Client: A lone aspartate sits among the mostly nonpolar side chains of this site, which lies on the strands and loops of a Streptomyces protein with a histidine kinase-like ATPase domain. The binder is a nanobody, and both chains are numbered sequentially, with no antibody scheme.

Target: MTNLLEAASPDARSMAQSGPGQLLIELDLSAKSIHHAKTIAMENVRLWGLDELAPDIGLSVAELLTNVMRHAAPAVEDGGLKAGHCLVQRVAGGVVVVVHDDDPGLPQERDADPDSVDGRGLILVRALAANVIVVPSPTGKDIVAVFMSPGPAAP

Starting nanobody: QVQLVESGGGLVQPGGSLRLSCAASGFTFSDYIMNWYRQVPGQGLEWVTSIDTDGITNYADSVKGRFTVSRDNPKSTVSLQMNSLKPEDTGVYYCMALYYGPYIEVHWGQGTQVTVSS

Predicted starting complex, target first:
Amino acid sequence: MTNLLEAASPDARSMAQSGPGQLLIELDLSAKSIHHAKTIAMENVRLWGLDELAPDIGLSVAELLTNVMRHAAPAVEDGGLKAGHCLVQRVAGGVVVVVHDDDPGLPQERDADPDSVDGRGLILVRALAANVIVVPSPTGKDIVAVFMSPGPAAP
Amino acid sequence: QVQLVESGGGLVQPGGSLRLSCAASGFTFSDYIMNWYRQVPGQGLEWVTSIDTDGITNYADSVKGRFTVSRDNPKSTVSLQMNSLKPEDTGVYYCMALYYGPYIEVHWGQGTQVTVSS
């Protein structure tokens, strides 16, 4: 496993681990670190030969991580930065992005209100991704966004 | 050997109905989120609908109220009932299986043609 990112800045810490068709990004969430995660995701997607998906994936990574950062602010009153986790994985026909969110609220049930922050965030990602799936977990939830190549040439 | 085989496509007039089926084999069907995608000529794949492992369904806005997805886990099939068909529903419809667990897997069918034309 190759570490593409080391601690690059004292202001924001991030680490990316890259394998064949897989990128794991762990970061202390800030506007700067989220922008960096967006850039790394786009670069790796392009390296995988999926250039047409890179802009939408980059925007979705940034939006999902921003939602985690903003939604968690009341839960982190001690002033520390919240940890973020983003997996980008090539699959047959496209790419899947997974962002973990420690918030126990399930956006499909609790955030049925279309004006809520969680509802607006998922609406934006659903406009960029082919589909967005929310998977509950014991530690919160995972947001799974699916991006498909324009052509249906499945392997 | 993983296989997904779509059937039920064909030619239909606007306002008509079709029912697509996807028969799955070679994996534990009940563990997969099942999806329908379509390819309109000159465009990329468009997500149509999903049904998750708990049977919860989601639909693209363009098909809500007209299409109904269902799954039959004992028969390892997912079905798509398409009503009130429009010319813009024309395309190749693909079944897609998504595993989300300790790892991620995606499998595609070969597709079935749906043509809505007078």

Consultant: That aspartate is the target's D142. Every structure here is a prediction, and every statement about binding is deduced from those structures, not measured. Each design is compared with the template, meaning the best design so far.

Client: What does V106L do? The binder's V106, in CDR3, rests against the target's loop residues V91 and A92.

Consultant: The modelled interaction gets much weaker, and the nanobody has no reliable placement. Leucine is also nonpolar, but it is longer and branches farther from the backbone, so the fit against this loop probably depends on shape. Valine stays.

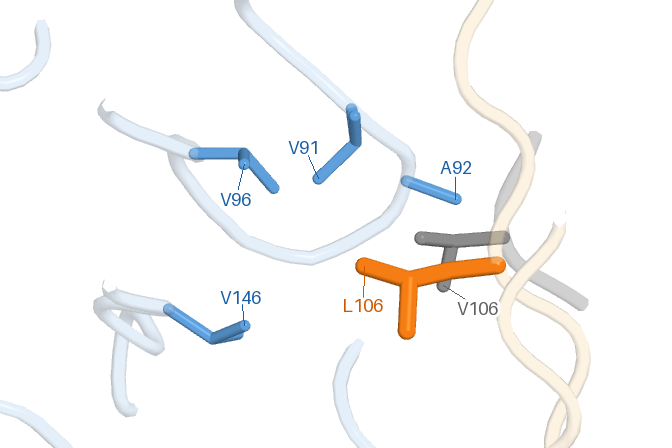
V106L beside target V91, A92, V96 and V146, with the old side chain gray, the new one orange and target residues blue. The close-ups each come from a single predicted structure, whose polar contacts are dashed; some don't hold up in repeat predictions, and the text doesn't count them.

Client: And I104L? This CDR3 isoleucine lies against target Q89 and V96, and makes a backbone hydrogen bond to Q89.

Consultant: It is predicted to be very harmful, leaving no dependable pose. The two side chains are isomers, so size is not the issue. Isoleucine branches next to the backbone and favors an extended chain, which may support both the packing and the hydrogen bond.

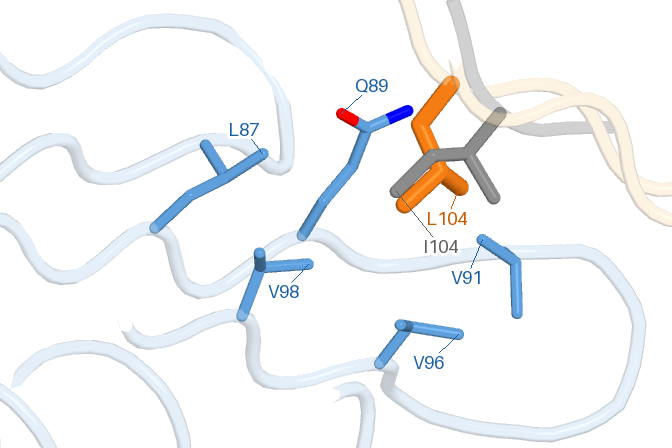
I104L with target L87, Q89, V91, V96 and V98.

Client: Take S50D with V106E. In CDR2, S50 hydrogen-bonds to target N131, while V106 meets target V91 and A92.

Consultant: Predicted binding is sharply reduced, and the new contacts cannot be read. Glutamate would bring a charge to a nonpolar patch, and aspartate may not reproduce the serine's bond. Either could be responsible.

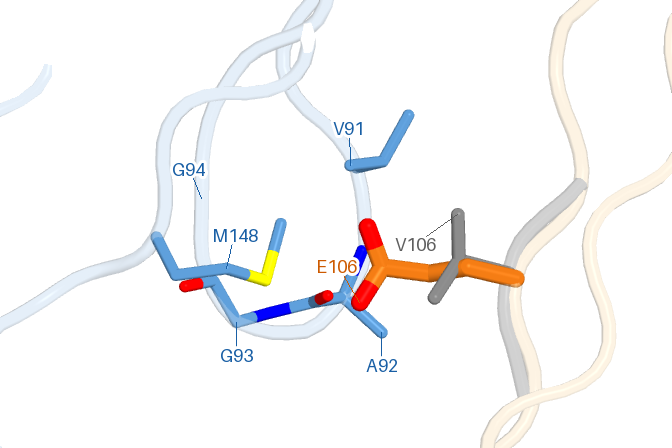
V106E overlaid on the template's pose, near target V91, A92, G93 and M148.

Client: What about I33M and I104N? I33, in CDR1, touches target I133, and I104 holds target Q89 and V96.

Consultant: This design is predicted to bind far more weakly, with no settled position on the target. Asparagine would put a polar amide against valine, a plausible cost. The flexible methionine cannot be judged separately.

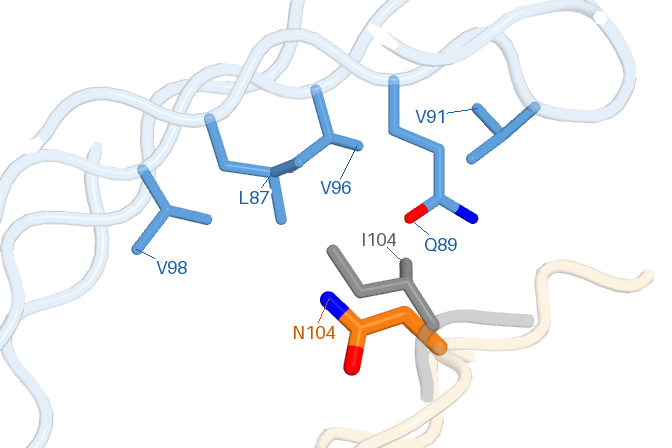
I104N overlaid on the template's pose, among target L87, Q89, V91, V96 and V98.

Client: Next come L98F and Y100E, both in CDR3. The binder's L98 grazes target I133 and V146. Y100 lies against target V98, V135, D142 and V144, and hydrogen-bonds to D142.

Consultant: The modelled interaction gets far weaker, and no trustworthy complex emerges. Glutamate gives up the ring and would place one negative charge near another, which seems a likely cause. Phenylalanine might also crowd its neighbors.

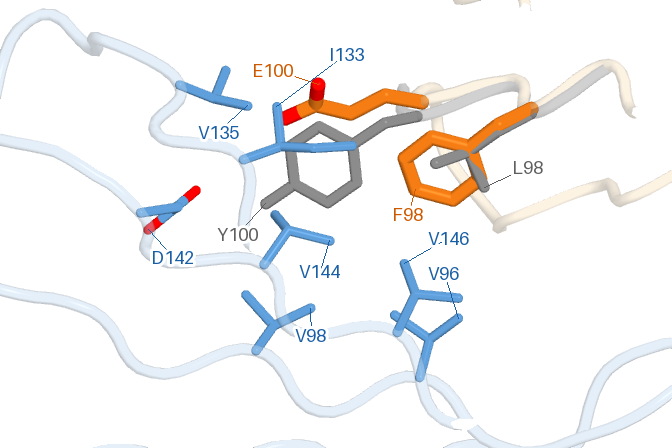
Y100E and L98F overlaid on the template's pose, with target V98, I133, V135, D142, V144 and V146.

Client: How do N58S in CDR2 and Y103F in CDR3 fare? Neither original residue touches the target consistently.

Consultant: Predicted binding is improved, and this design becomes the template. S58 stays out of contact, F103 brushes target Q89, and the binder's I104 now also reaches target L87. Losing the hydroxyl may let the loop settle closer, though the gain cannot be assigned to either substitution.

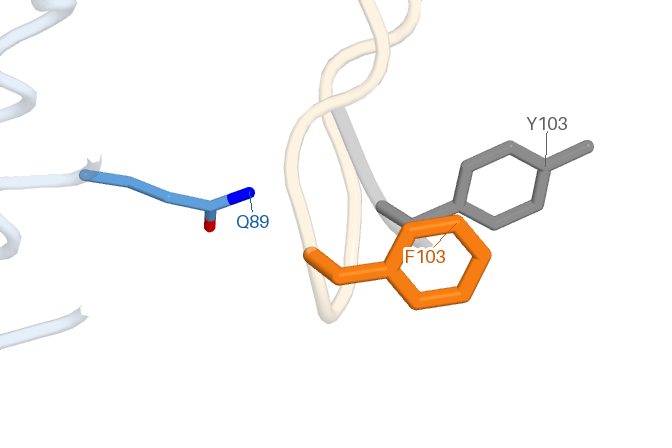
Y103F beside target Q89.

Client: What happens with P102G? That CDR3 proline has no lasting contact with the target.

Consultant: The substitution is predicted to be helpful and is carried forward. G102 lightly touches target Q22 and L87. Such faint contacts explain little, but proline restricts the backbone and glycine frees it, so the loop may adopt a more suitable turn.

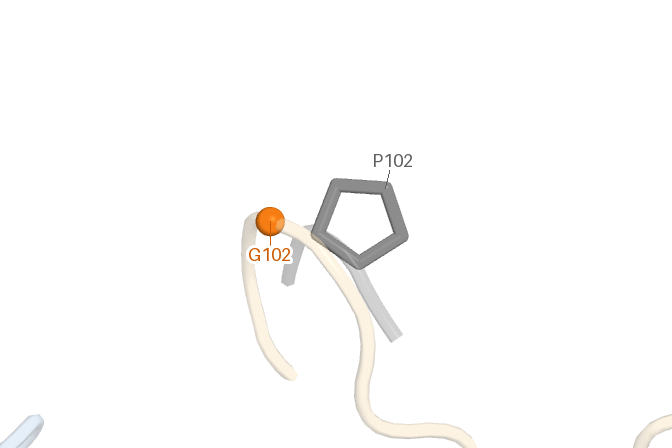
P102G, with no target residue close enough to be drawn.

Client: Suppose we add G102I and V106I. The glycine skims target Q22 and L87, and in this template V106 rests on target V91.

Consultant: The pair is predicted to be very harmful, and the binding position becomes uncertain. Isoleucine could restrict the turn at 102 or overfill the space at 106, and this design cannot separate the two. The template stands.

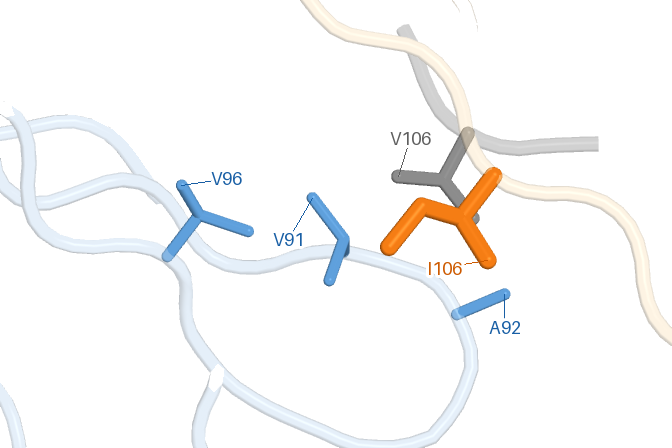
V106I near target V91, A92 and V96.

Client: How about M96I with Y100W? The binder's M96, in CDR3, just reaches target V146, and Y100 sits among the target's valines, bonded to D142.

Consultant: Predicted binding is greatly reduced, without a credible pose to inspect. Tryptophan is aromatic but bulkier, and its hydrogen-bond donor lies elsewhere, so it may miss D142. The share due to M96I is unknown.

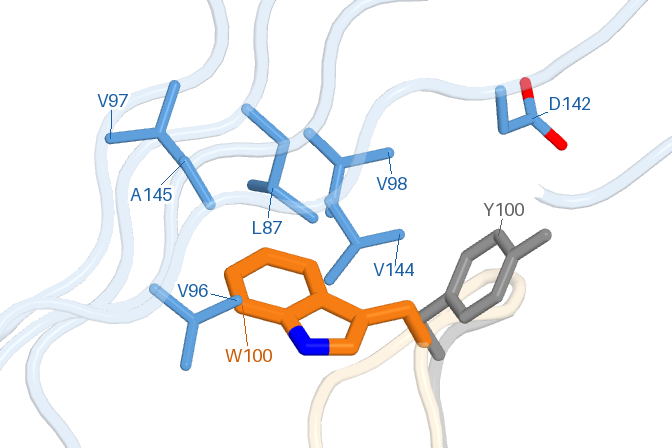
Y100W overlaid on the template's pose, with target L87, V96, V98, D142 and V144.

Client: Consider F103K and I104Y. F103 brushes target Q22 and Q89. I104 now nestles among target L87, Q89, V91 and V96, keeping its backbone bond.

Consultant: The nanobody is predicted to bind much more weakly and finds no clear placement. A tyrosine ring may be too large for the space isoleucine fills, although the added lysine charge could also contribute.

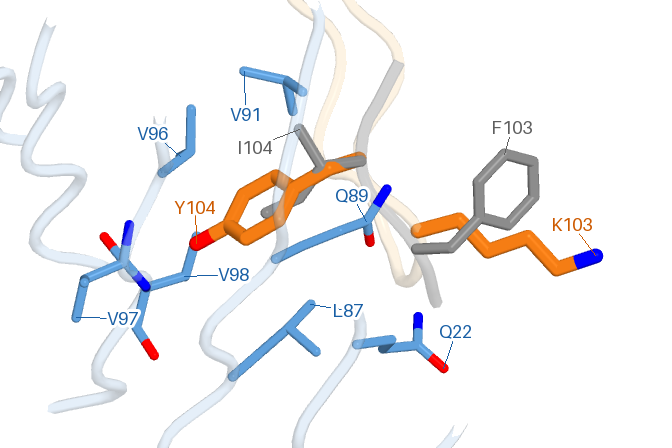
I104Y and F103K overlaid on the template's pose, near target Q22, L87, Q89, V91 and V96.

Client: What if S50D is paired with V106P? The serine bonds to target N131, and the valine touches target V91.

Consultant: The modelled interaction gets much weaker, with no reliable contacts to describe. Proline removes a backbone NH and could distort this end of CDR3. Both designs containing S50D also alter 106, so its own effect remains open.

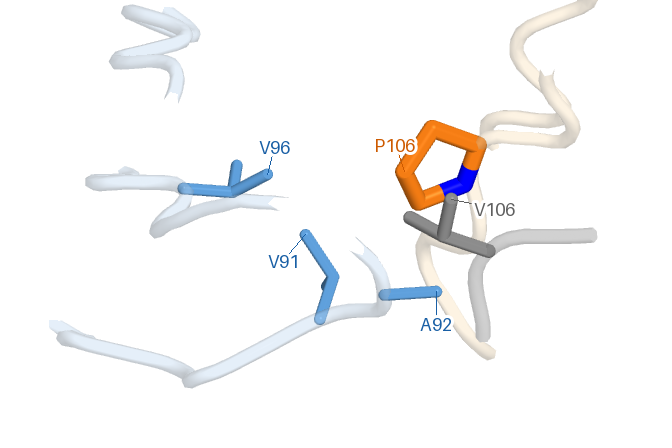
V106P beside target V91, A92 and V96.

Client: And S50Y with I104T? These replace the partner of target N131 and the side chain lying among target L87, Q89, V91 and V96.

Consultant: Together they are predicted to be highly harmful, and the pose is unresolved. Threonine keeps the branching near the backbone but is smaller and polar, probably a poor match for those nonpolar neighbors. Tyrosine may also need more room than position 50 offers.

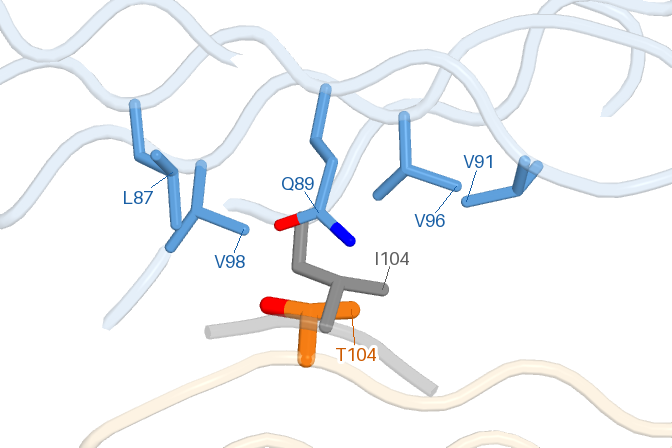
I104T overlaid on the template's pose, among target L87, Q89, V91, V96 and V98.

Client: What does Y100V do alone? The tyrosine covers target V98, V135 and V144 and bonds to D142.

Consultant: Predicted binding is greatly reduced, and no convincing arrangement remains. This isolates position 100, where a small nonpolar side chain appears insufficient. Valine has neither the ring's reach nor its hydroxyl, and which loss matters more is unclear.

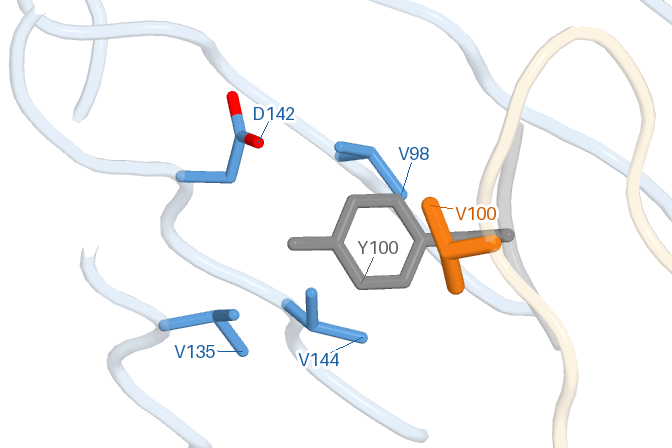
Y100V overlaid on the template's pose, with target V98, V135, D142 and V144.

Client: Take I104V and V106E. I104 contacts target L87, Q89, V91 and V96, and V106 shares V91 with it.

Consultant: This design is predicted to bind far more weakly, with its placement in doubt. Trimming a carbon at 104 could loosen the packing, but the charge at 106 might suffice to explain the result. Valine at 104 is therefore not ruled out.

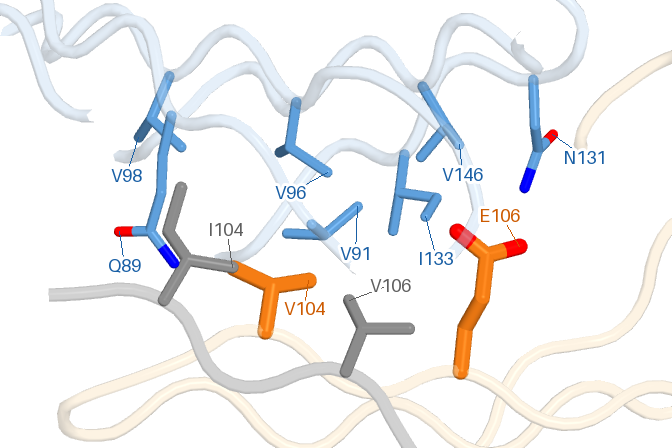
I104V and V106E with target Q89, V91, V96, V98, N131, I133 and V146.

Client: What of Y100W with I104H? One replaces the partner of target D142, and the other the residue lying along target Q89 and V96.

Consultant: The modelled interaction gets far weaker and yields no dependable structure. Histidine is flat and polar where isoleucine is branched and nonpolar, and tryptophan changes the ring's outline. Both contact patches may be disturbed.

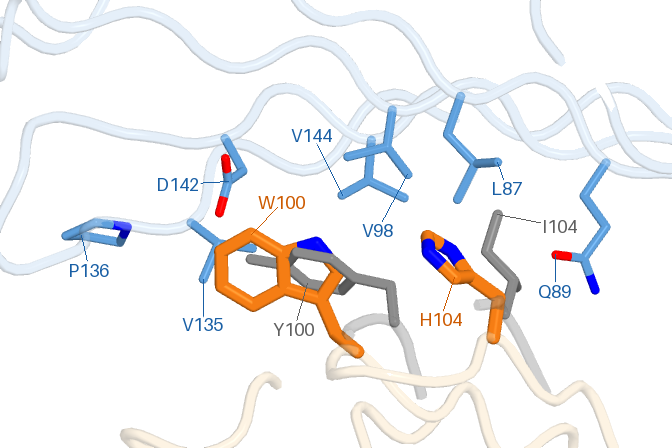
Y100W and I104H overlaid on the template's pose, near target L87, Q89, V98, V135, D142 and V144.

Client: How do Y100L and V106F fare? Y100 spans the target's valines and D142, while V106 leans on target V91.

Consultant: They are predicted to be very harmful as a pair, leaving the contacts undefined. Leucine cannot hydrogen-bond to D142 through its side chain, and phenylalanine is larger than the leucine already tried at 106. Nonpolar character alone seems not to be enough.

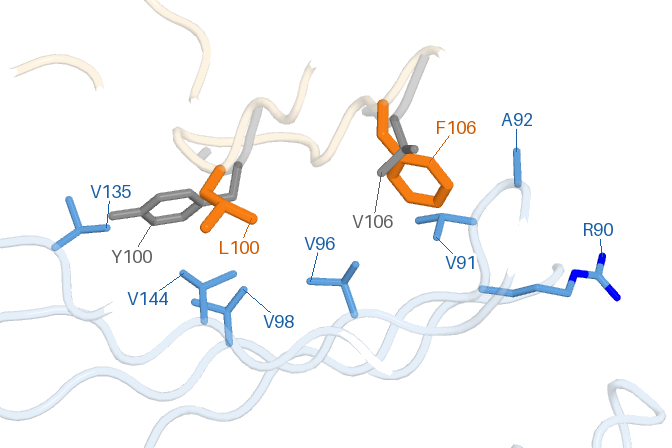
V106F and Y100L overlaid on the template's pose, with target V91, A92, V96, V98, V135 and V144.

Client: And Y100W with I104L? The original residues hydrogen-bond to target D142 and Q89 respectively, and both touch nearby valines.

Consultant: Predicted binding is sharply reduced, with no secure pose. I104L alone had a similar modelled effect in the starting design, so it may account for this. Tryptophan appears only in combinations, which makes the case against it less direct.

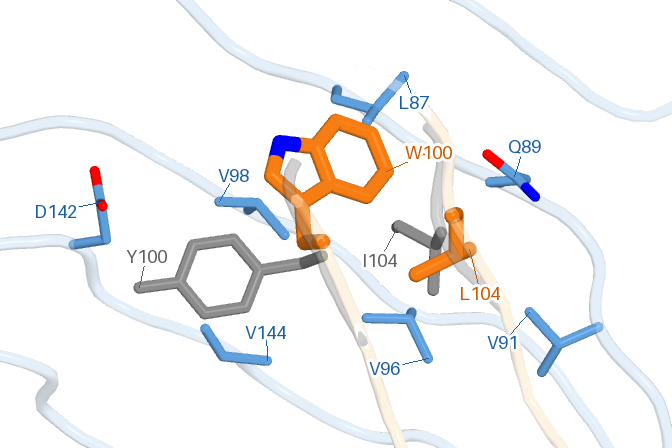
Y100W and I104L overlaid on the template's pose, among target L87, Q89, V91, V96, V98, D142 and V144.

Client: What about D52L and D54S? Neither of these CDR2 aspartates makes a consistent contact with the target.

Consultant: The design is predicted to bind more tightly and becomes the template. L52 grazes target I133, V134, V135 and P136, S54 stays out of contact, and the binder's L98 now rests against target V144. Leucine plausibly suits that nonpolar strand better than aspartate, and shedding negative charge may help, but neither substitution is isolated.

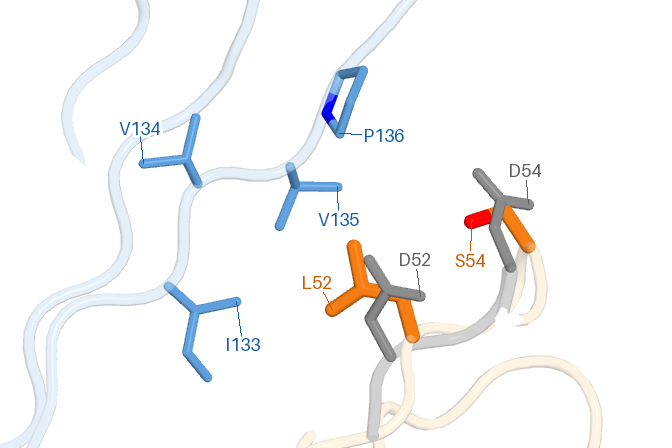
D52L and D54S with target I133, V134, V135 and P136.

Client: Which design is best overall?

Consultant: That one, carrying D52L, D54S, N58S, P102G and Y103F. It is predicted to bind far more tightly than the starting nanobody, and its interface is modelled with confidence.

Final nanobody: QVQLVESGGGLVQPGGSLRLSCAASGFTFSDYIMNWYRQVPGQGLEWVTSILTSGITSYADSVKGRFTVSRDNPKSTVSLQMNSLKPEDTGVYYCMALYYGGFIEVHWGQGTQVTVSS

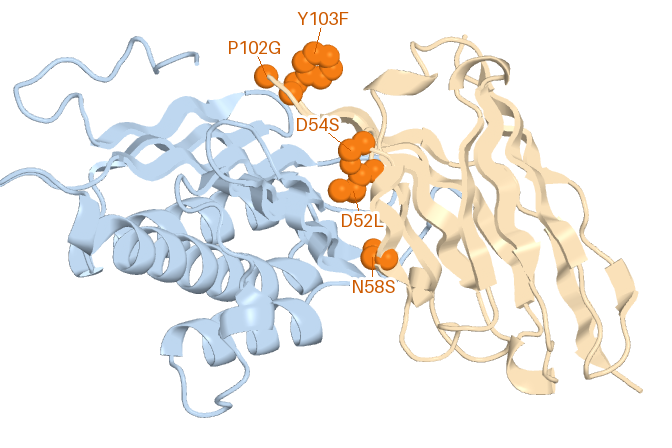
The final complex, with the target pale blue, the binder pale orange and side chains that differ from the start as orange spheres.

Client: So what does this target want from a binder?

Consultant: The predictions favor a closely fitted CDR3: tyrosine at 100 to cover the target's valines and bond to D142, isoleucine at 104 to fill the patch around L87, V91, V96 and V98 while its backbone bonds to Q89, and a compact valine at 106 against V91. Each of these positions has a single substitution that greatly reduces predicted binding.

Around that core, binder I33, I56 and L98 supply nonpolar contacts to target I133, P136 and V144 respectively. In the framework, Y37 meets target M148, W47 meets N131, and W108 touches A92, M148 and P155 while hydrogen-bonding to the A92 backbone. Those aromatics are never varied, so their importance is inferred from contacts alone.

The predicted gains come from positions that begin without consistent contacts: glycine at 102, phenylalanine at 103 together with serine at 58, and leucine at 52 together with serine at 54. The predictions favor exploring such edges and avoiding charge, extra bulk or even modest changes of shape at 100, 104 and 106.